The binder covers a patch of a Streptomyces cupin made up of a short stretch of helix, parts of several strands and the loops around them.

Target sequence: MDAKPVNLTEALASFDDVYSPRIVARMNDYDVRIAHTAGEHVWHVHEDTDEFFLVLDGRFDVALRAADGTESTVELHKGDTFVVPKGVEHKPSSPGGSILMFEPSGTKSTGDRHDGDIPDHVDSTTGHALS

Starting antibody Fv: VH: EVQLVQSGAEVKKPGESLKISCKGSGYSSNGGALGWVRQMPGKGLEWMGIIIIIVNIKRYSPSFQGQVTISADKSITTAYLQWSSLKASDTAMYYCARAALGLLHRYAHWGQGTLVTVSS VL: DIVMTQTPLSSPVTLGQPASISCRSSQSLLDAYGITDLYWLQQRPGQPPRLLIYELSNRLSGVPDRFSGSGAGTDFTLKISRVEAEDVGVYYCMQGLEEPPTFGGGTKVEIK

This is the structural model for those sequences.
Amino acid sequence: MDAKPVNLTEALASFDDVYSPRIVARMNDYDVRIAHTAGEHVWHVHEDTDEFFLVLDGRFDVALRAADGTESTVELHKGDTFVVPKGVEHKPSSPGGSILMFEPSGTKSTGDRHDGDIPDHVDSTTGHALS
Amino acid sequence: EVQLVQSGAEVKKPGESLKISCKGSGYSSNGGALGWVRQMPGKGLEWMGIIIIIVNIKRYSPSFQGQVTISADKSITTAYLQWSSLKASDTAMYYCARAALGLLHRYAHWGQGTLVTVSS
Amino acid sequence: DIVMTQTPLSSPVTLGQPASISCRSSQSLLDAYGITDLYWLQQRPGQPPRLLIYELSNRLSGVPDRFSGSGAGTDFTLKISRVEAEDVGVYYCMQGLEEPPTFGGGTKVEIK
Repeated sequence: MDAKPVNLTEALASFDDVYSPRIVARMNDYDVRIAHTAGEHVWHVHEDTDEFFLVLDGRFDVALRAADGTESTVELHKGDTFVVPKGVEHKPSSPGGSILMFEPSGTKSTGDRHDGDIPDHVDSTTGHALS
Repeated sequence: EVQLVQSGAEVKKPGESLKISCKGSGYSSNGGALGWVRQMPGKGLEWMGIIIIIVNIKRYSPSFQGQVTISADKSITTAYLQWSSLKASDTAMYYCARAALGLLHRYAHWGQGTLVTVSS
Repeated sequence: DIVMTQTPLSSPVTLGQPASISCRSSQSLLDAYGITDLYWLQQRPGQPPRLLIYELSNRLSGVPDRFSGSGAGTDFTLKISRVEAEDVGVYYCMQGLEEPPTFGGGTKVEIK
């Protein structure tokens, strides 16, 4: 067994990009990803997969659209977890912080579809290797 | 190496405007947060606010909300602190400090300070 | 706002002797992960603040091991095991748990 532990504080310090997930581990067909969060993401959806969030630092807000069009926001603080169910449109935002995500390998950070243009600070990616 | 270089000392009169700067180097203009800290003559430190430059998110201490404007130009990795109308009570040393986004308020790097003197 | 209270205001010490600086917070600084969001800064005469200790007890790289932080709950201590001439200055505690981050009033360390 050659796996080394990954220290999340050190990993987060190794990059500065916002909403640009780094893959820190793989478990079965899932990625464990981390990202810096600040500002608005984009409204998007993952049609077939749930998305798990854990707040590592700061605050992370997830705006949600219900099937009837009703919008609400879940405020997540340091230490909170939350799952966005598959098919639920959502838009993350943050005043600053960092998160851990758990989702299937190959999941695109901007979803299977998204509303409008992707903000310049949002990286549309299937995840980056931790360098 | 991360460095923060602040603009030079200012001598002003009450009612004048002022914009001071903090230019960073040794890190990505997309990363980190810059805080502003006031130190009045002979006094301690007061956190004024913070800016996350890449997304232009600004937060202020309640004591400074509406008293100053924090802004940035990410193309040159520079943050600004601005008054529209200075008061004598604004006489102080002003520091900028940088923290990584995942380590907010761990201000590991500090500028040299900008002394602002406001007198009639 | 979390109030940070430092004592003493001034700590005259003989070179080579220990110094101890106390900081008290108005509420626990413990976060959801069991980390105490308490920082210590040094400000030498005429210089900007310098971060020494983060998260209660961790020294920043380049900080001498004669500096140590400790505490629990709302009571925190910075110790200098053997004061050197370069340690003269004002020391501040700071909490980073809630915005606005807030500082103690400072403790001046000086050589007697």

Binder residues carry H: or L: for the heavy or light chain and are numbered sequentially along each; target residues have no prefix. All structures and binding outcomes here are computed, and none is measured. Each candidate alters the running best, initially the starting design.

## Candidate 1

H:Leu101, in CDR-H3, rests against His36. If the running best acquires H:L101G, which way does predicted binding move?

Sharply downward. The variant cannot be placed reliably on the target. Glycine removes the side chain and frees the backbone, so this design may rely on leucine to steady the loop.

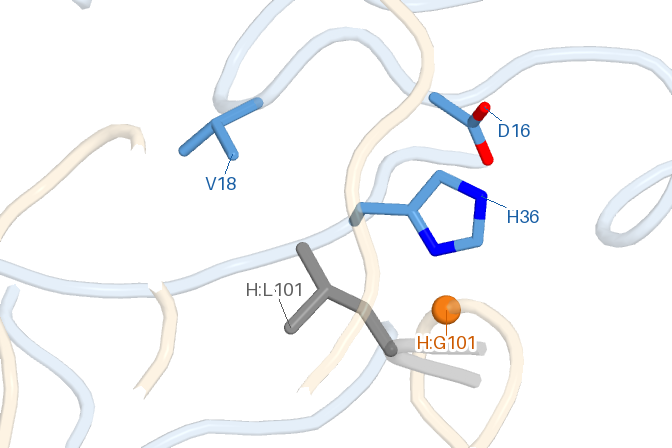
H:L101G laid onto the earlier pose near Asp16, Val18 and His36, with the old side chain gray, the new residue orange and the target blue. The close-ups each come from a single predicted structure, whose polar contacts are dashed; the discussion ignores those that don't recur across predictions.

## Candidate 2

H:L101W enlarges the same leucine beside His36. Where does this variant land relative to the running best?

Below it, as modelled. No dependable binding geometry emerges; the rigid indole may fit poorly here.

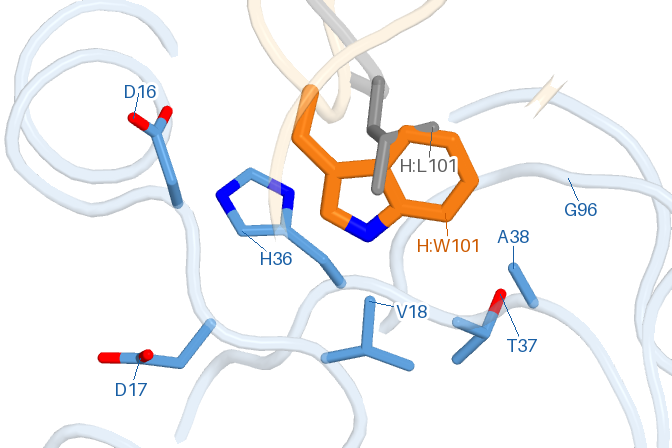
H:L101W with nearby target residues, including Asp16, Val18 and His36.

## Candidate 3

L:Ala32, in CDR-L1, grazes Lys78 and Gly79. With L:A32Q, is binding tightened or loosened?

Greatly loosened, the prediction says. The new contacts are uncertain, but there may be little room for a longer side chain.

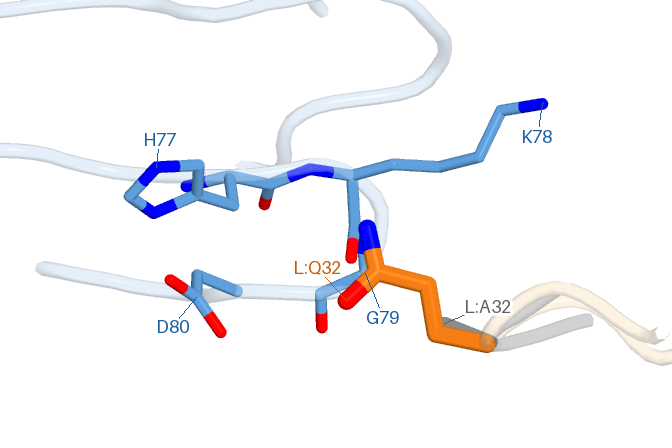
L:A32Q laid onto the earlier pose near Lys78 and Gly79.

## Candidate 4

H:Ile57, in CDR-H2, lies against Pro95. Which direction would binding take with H:I57K?

A steep fall is predicted, and the binder finds no clear placement. A flexible, charged lysine probably suits the nonpolar proline ring less well than isoleucine does.

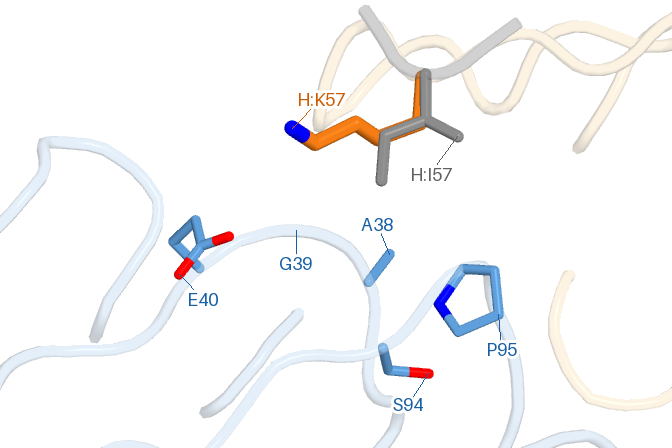
H:I57K laid onto the earlier pose near Ser94 and Pro95.

## Candidate 5

H:Gly31, in CDR-H1, only just reaches Asp16. Where does H:G31R land against the running best?

On par in predicted binding, so it is not kept. Arginine lies along Asp16 and forms a salt bridge with Asp17. The cost of desolvating and ordering it may cancel that gain.

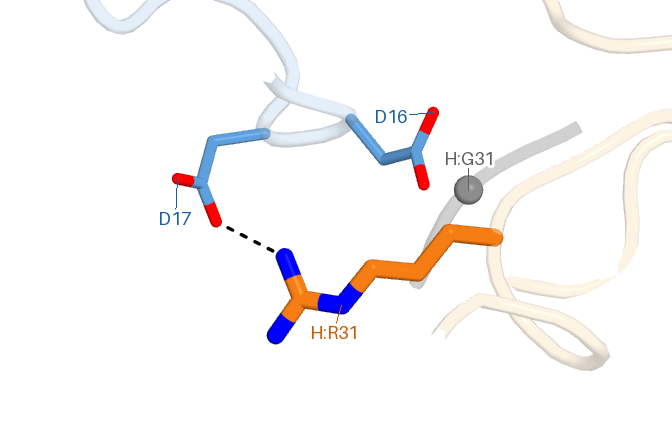
H:G31R beside Asp16 and Asp17.

## Candidate 6

H:Gly31 skims Asp16, while L:Asp31 in CDR-L1 sits against Lys78 in a salt bridge. Does H:G31N + L:D31A tighten or loosen binding?

It is predicted to loosen it severely, leaving no trustworthy structure. Losing the charge pair is a plausible cause, but neither change is tested alone.

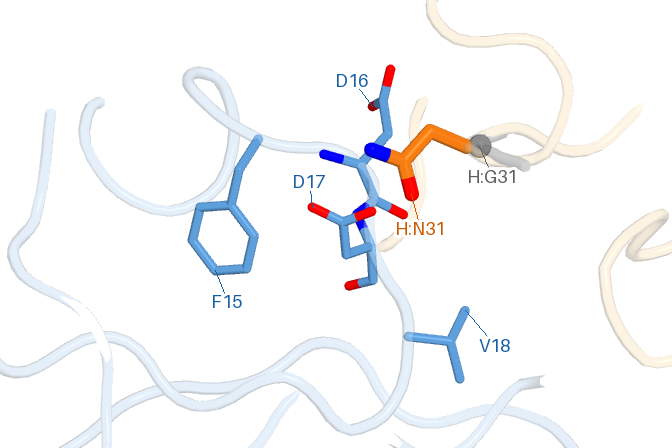
H:G31N laid onto the earlier pose near Asp16 and Asp17.

## Candidate 7

L:A32R replaces the alanine at the edge of Lys78 and Gly79. Which way would binding move?

Far downward, by prediction, with the contacts unresolved. As with glutamine, size may be the trouble, perhaps compounded by a positive charge near Lys78.

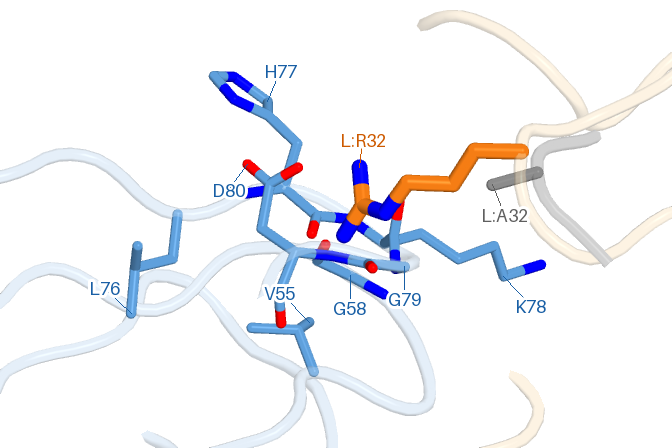
L:A32R laid onto the earlier pose near Lys78, Gly79 and Asp80.

## Candidate 8

H:Arg106, in CDR-H3, has no lasting contact with the target. Where does H:R106Y land?

Above the running best in predicted binding, and it takes over that role. Tyrosine settles on Thr9 and Ala13, whose small helical side chains likely suit a flat ring. Elsewhere, H:Ser29 meets Asp16, H:Leu101 reaches Val18, and the H:Gly102 backbone hydrogen-bonds to Ser98.

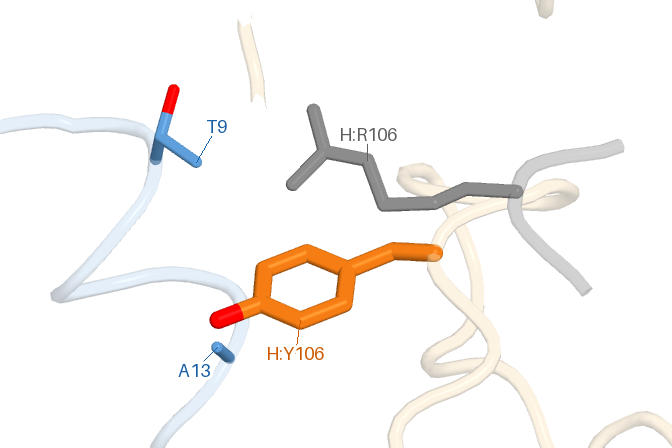
H:R106Y beside Thr9 and Ala13.

## Candidate 9

H:Arg98, in CDR-H3, forms a salt bridge with Asp16. L:Tyr33, in CDR-L1, covers Leu56, Lys78 and Gly79 and hydrogen-bonds to the backbone of Val55 and Gly79. With H:R98Y + L:Y33N, is binding tightened or loosened?

Loosened, by the look of the model. H:Tyr98 hydrogen-bonds to Asp16, and L:Asn33 to the backbone of Val55 and Leu56. CDR-H1 gains hydrogen bonds to Asp16, Asp17 and Val18, while H:Ser29 leaves Asp16 and H:Ile54 leaves His121. The new bonds may not repay the lost packing and salt bridge, though the changes cannot be judged separately.

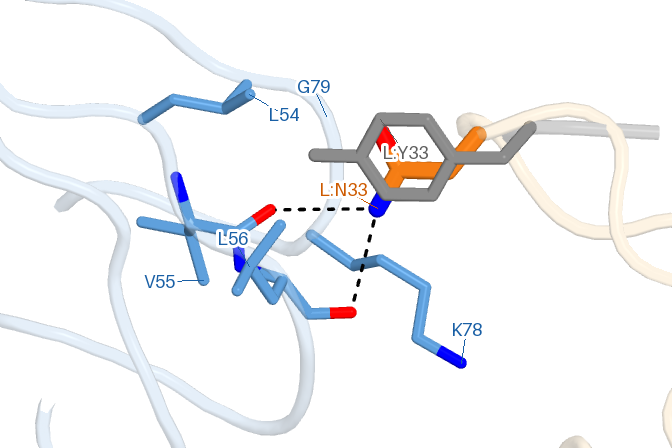
L:Y33N among Val55, Leu56, Lys78 and Gly79.

## Candidate 10

H:Leu103, in CDR-H3, nestles against Thr9, Leu12 and Ala13. If the running best acquires H:L103Y, where does binding go?

Steeply down, in the prediction. No convincing complex forms; tyrosine may be too long and flat for this spot on the helix.

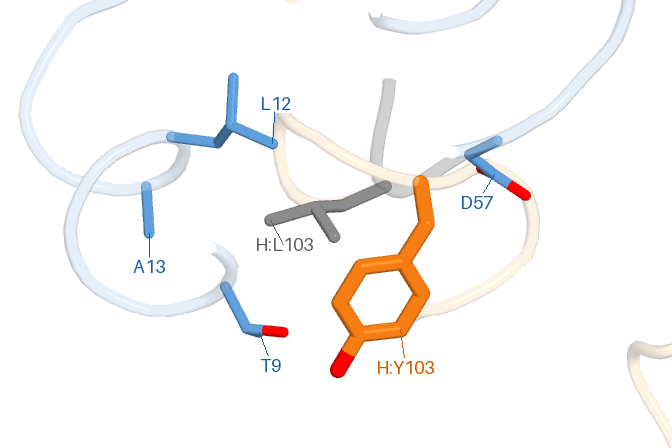
H:L103Y near Thr9, Leu12, Ala13 and Asp57.

## Candidate 11

H:Ile54, in CDR-H2, leans on His121, and L:Tyr33 covers Leu56, Lys78 and Gly79 while bonding to the target backbone. Where does H:I54A + L:Y33L land?

Above the running best, as computed, so both changes carry forward. H:Ala54 only brushes Val18 and His121, and L:Leu33 keeps tyrosine's packing without its hydrogen bonds. H:Ser28 gains a hydrogen bond to Asp17 and L:Tyr54 meets Glu10, while H:Ser29 leaves Asp16. Nonpolar contact appears sufficient at L:33, but either change could drive the gain.

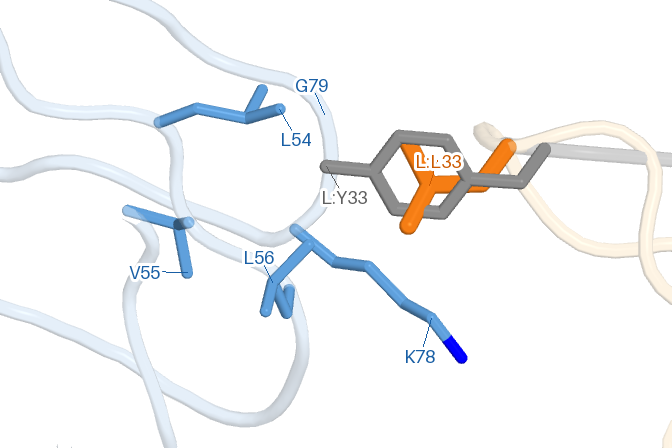
L:Y33L among Leu56, Lys78 and Gly79.

## Candidate 12

H:Gly102, in CDR-H3, hydrogen-bonds through its backbone to His36. Is binding tightened or loosened by H:G102H?

Much loosened, as modelled. Histidine keeps that bond and contacts Leu12 and His36, but H:Leu101 loses Val18 and H:Leu103 loses Thr9. The added side chain probably distorts the loop.

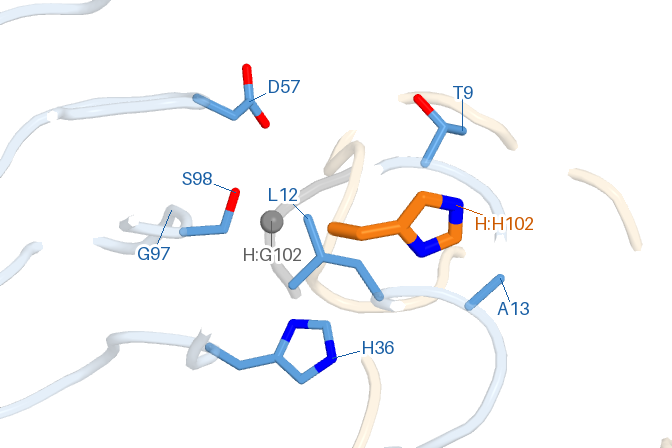
H:G102H near Thr9, Leu12, His36 and Ser98.

## Candidate 13

H:Ala33, in CDR-H1, makes no consistent target contact. Which way would H:A33W move binding?

Probably nowhere; the prediction stays about flat, and alanine remains. Tryptophan hydrogen-bonds to the Asp16 backbone and touches Val18, Ala38 and Gly96. However, H:Leu101 loses Val18 and H:Gly102 its bond to His36, which suggests an even trade.

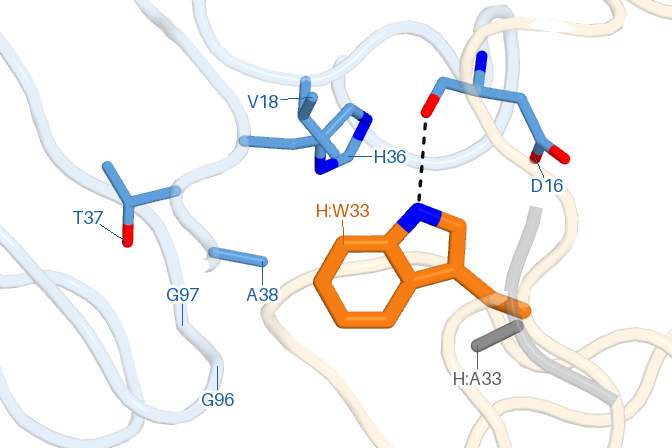
H:A33W near Asp16, Val18, Ala38 and Gly96.

## Candidate 14

L:Ala32 now makes only glancing contact with Lys78. Where does L:A32F land relative to the running best?

Below it, by prediction. Phenylalanine reaches Leu54, Lys78 and Gly79, but L:Leu33 loses its hold on Leu56, Lys78 and Gly79. The ring seems to crowd out its neighbor, consistent with limited room here.

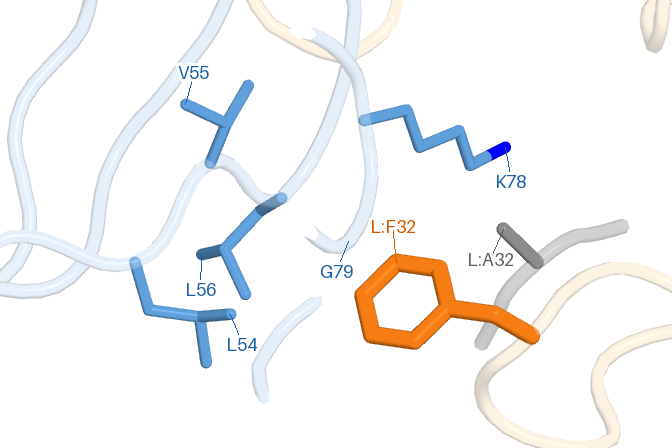
L:A32F near Leu54, Leu56, Lys78 and Gly79.

## Candidate 15

H:Val55, in CDR-H2, fits against Ala38, Gly39 and His121. With H:V55H, does binding tighten or loosen?

It is expected to loosen greatly. Histidine retains Ala38 and Gly39 and hydrogen-bonds to the Ala38 backbone, but gives up His121, while H:Ser28 loses its bond to Asp17. A compact nonpolar side chain probably fits these loops better.

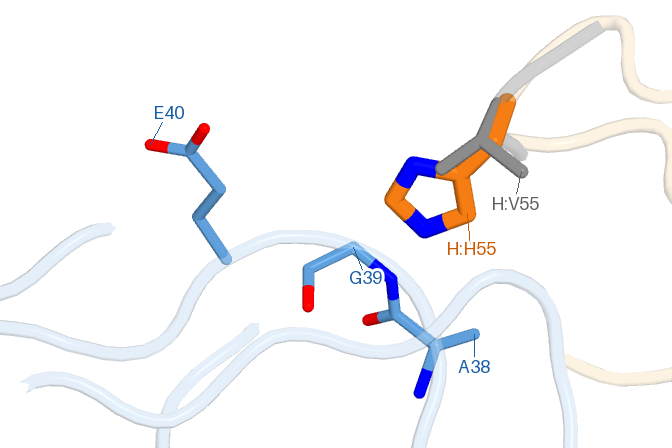
H:V55H near Ala38, Gly39 and Glu40, with the old binder laid onto the new pose.

## Candidate 16

H:Arg98 lies against Asp16 in a salt bridge, and L:Glu55, in CDR-L2, touches and hydrogen-bonds to Thr9. Which direction would binding take with H:R98N + L:E55S?

Predicted binding holds roughly level, and the pair is not kept. H:Asn98 scarcely reaches Asp16, and L:Ser55 has no stable contact. The original polar contacts may be worth little after desolvation, or the changes may offset each other.

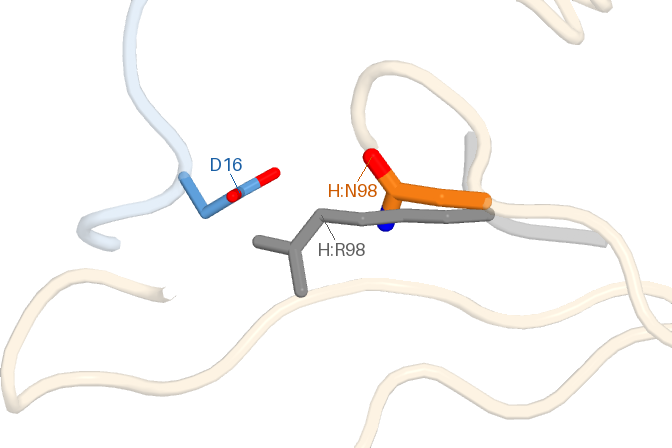
H:R98N beside Asp16.

## Candidate 17

H:Leu101 now rests against both Val18 and His36. Where does H:L101G land relative to this running best?

Above it, as predicted, and the change is kept. Glycine makes only faint contact with Asp16 and His36, which does not explain the gain. The same change is strongly unfavorable in the starting design; perhaps the intervening changes anchor the binder enough for flexibility to help.

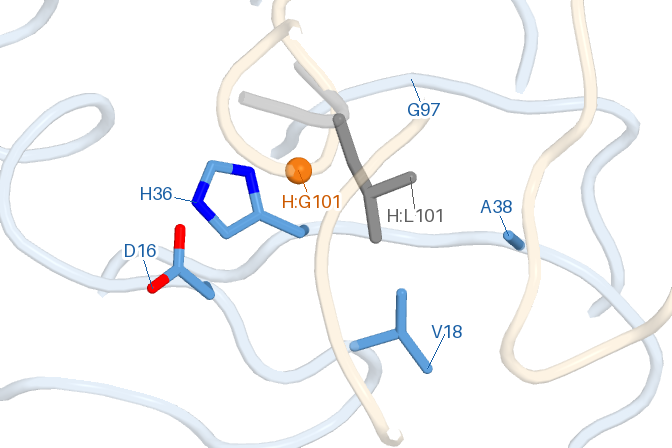
H:L101G near Asp16, Val18 and His36.

## The resulting design

The overall best carries H:I54A + H:L101G + H:R106Y + L:Y33L. Its predicted binding is far better than the starting design's, with moderate confidence in the modelled interface.

Final sequence: VH: EVQLVQSGAEVKKPGESLKISCKGSGYSSNGGALGWVRQMPGKGLEWMGIIIIAVNIKRYSPSFQGQVTISADKSITTAYLQWSSLKASDTAMYYCARAAGGLLHYYAHWGQGTLVTVSS VL: DIVMTQTPLSSPVTLGQPASISCRSSQSLLDALGITDLYWLQQRPGQPPRLLIYELSNRLSGVPDRFSGSGAGTDFTLKISRVEAEDVGVYYCMQGLEEPPTFGGGTKVEIK

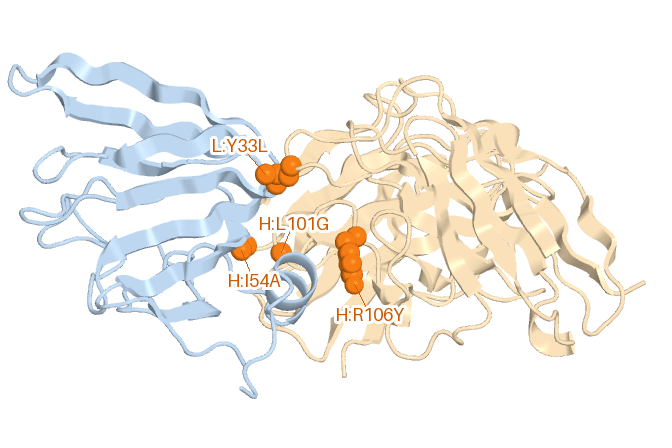
The final complex, with the target pale blue, the binder pale orange and side chains that differ from the start as orange spheres.

The predictions favor well-fitted nonpolar contact: an aromatic ring at H:106 and leucine at H:103 on the helix, valine at H:55 against Ala38, Gly39 and His121, and isoleucine at H:57 on Pro95. Leucine at L:33, covering Leu56, Lys78 and Gly79, is favored together with alanine at H:54.

The modelled interface also pairs L:Asp31 and L:Asp37 with Lys78, and H:Arg98 with Asp16, although no candidate isolates these salt bridges and the last may be dispensable.

The predictions favor staying small at L:32 and H:102, and glycine at H:101 only in the design carrying the other retained changes. They disfavor lysine against Pro95, bulky rings at H:55, H:101 or H:103, and larger side chains that gain contacts at a neighbor's expense.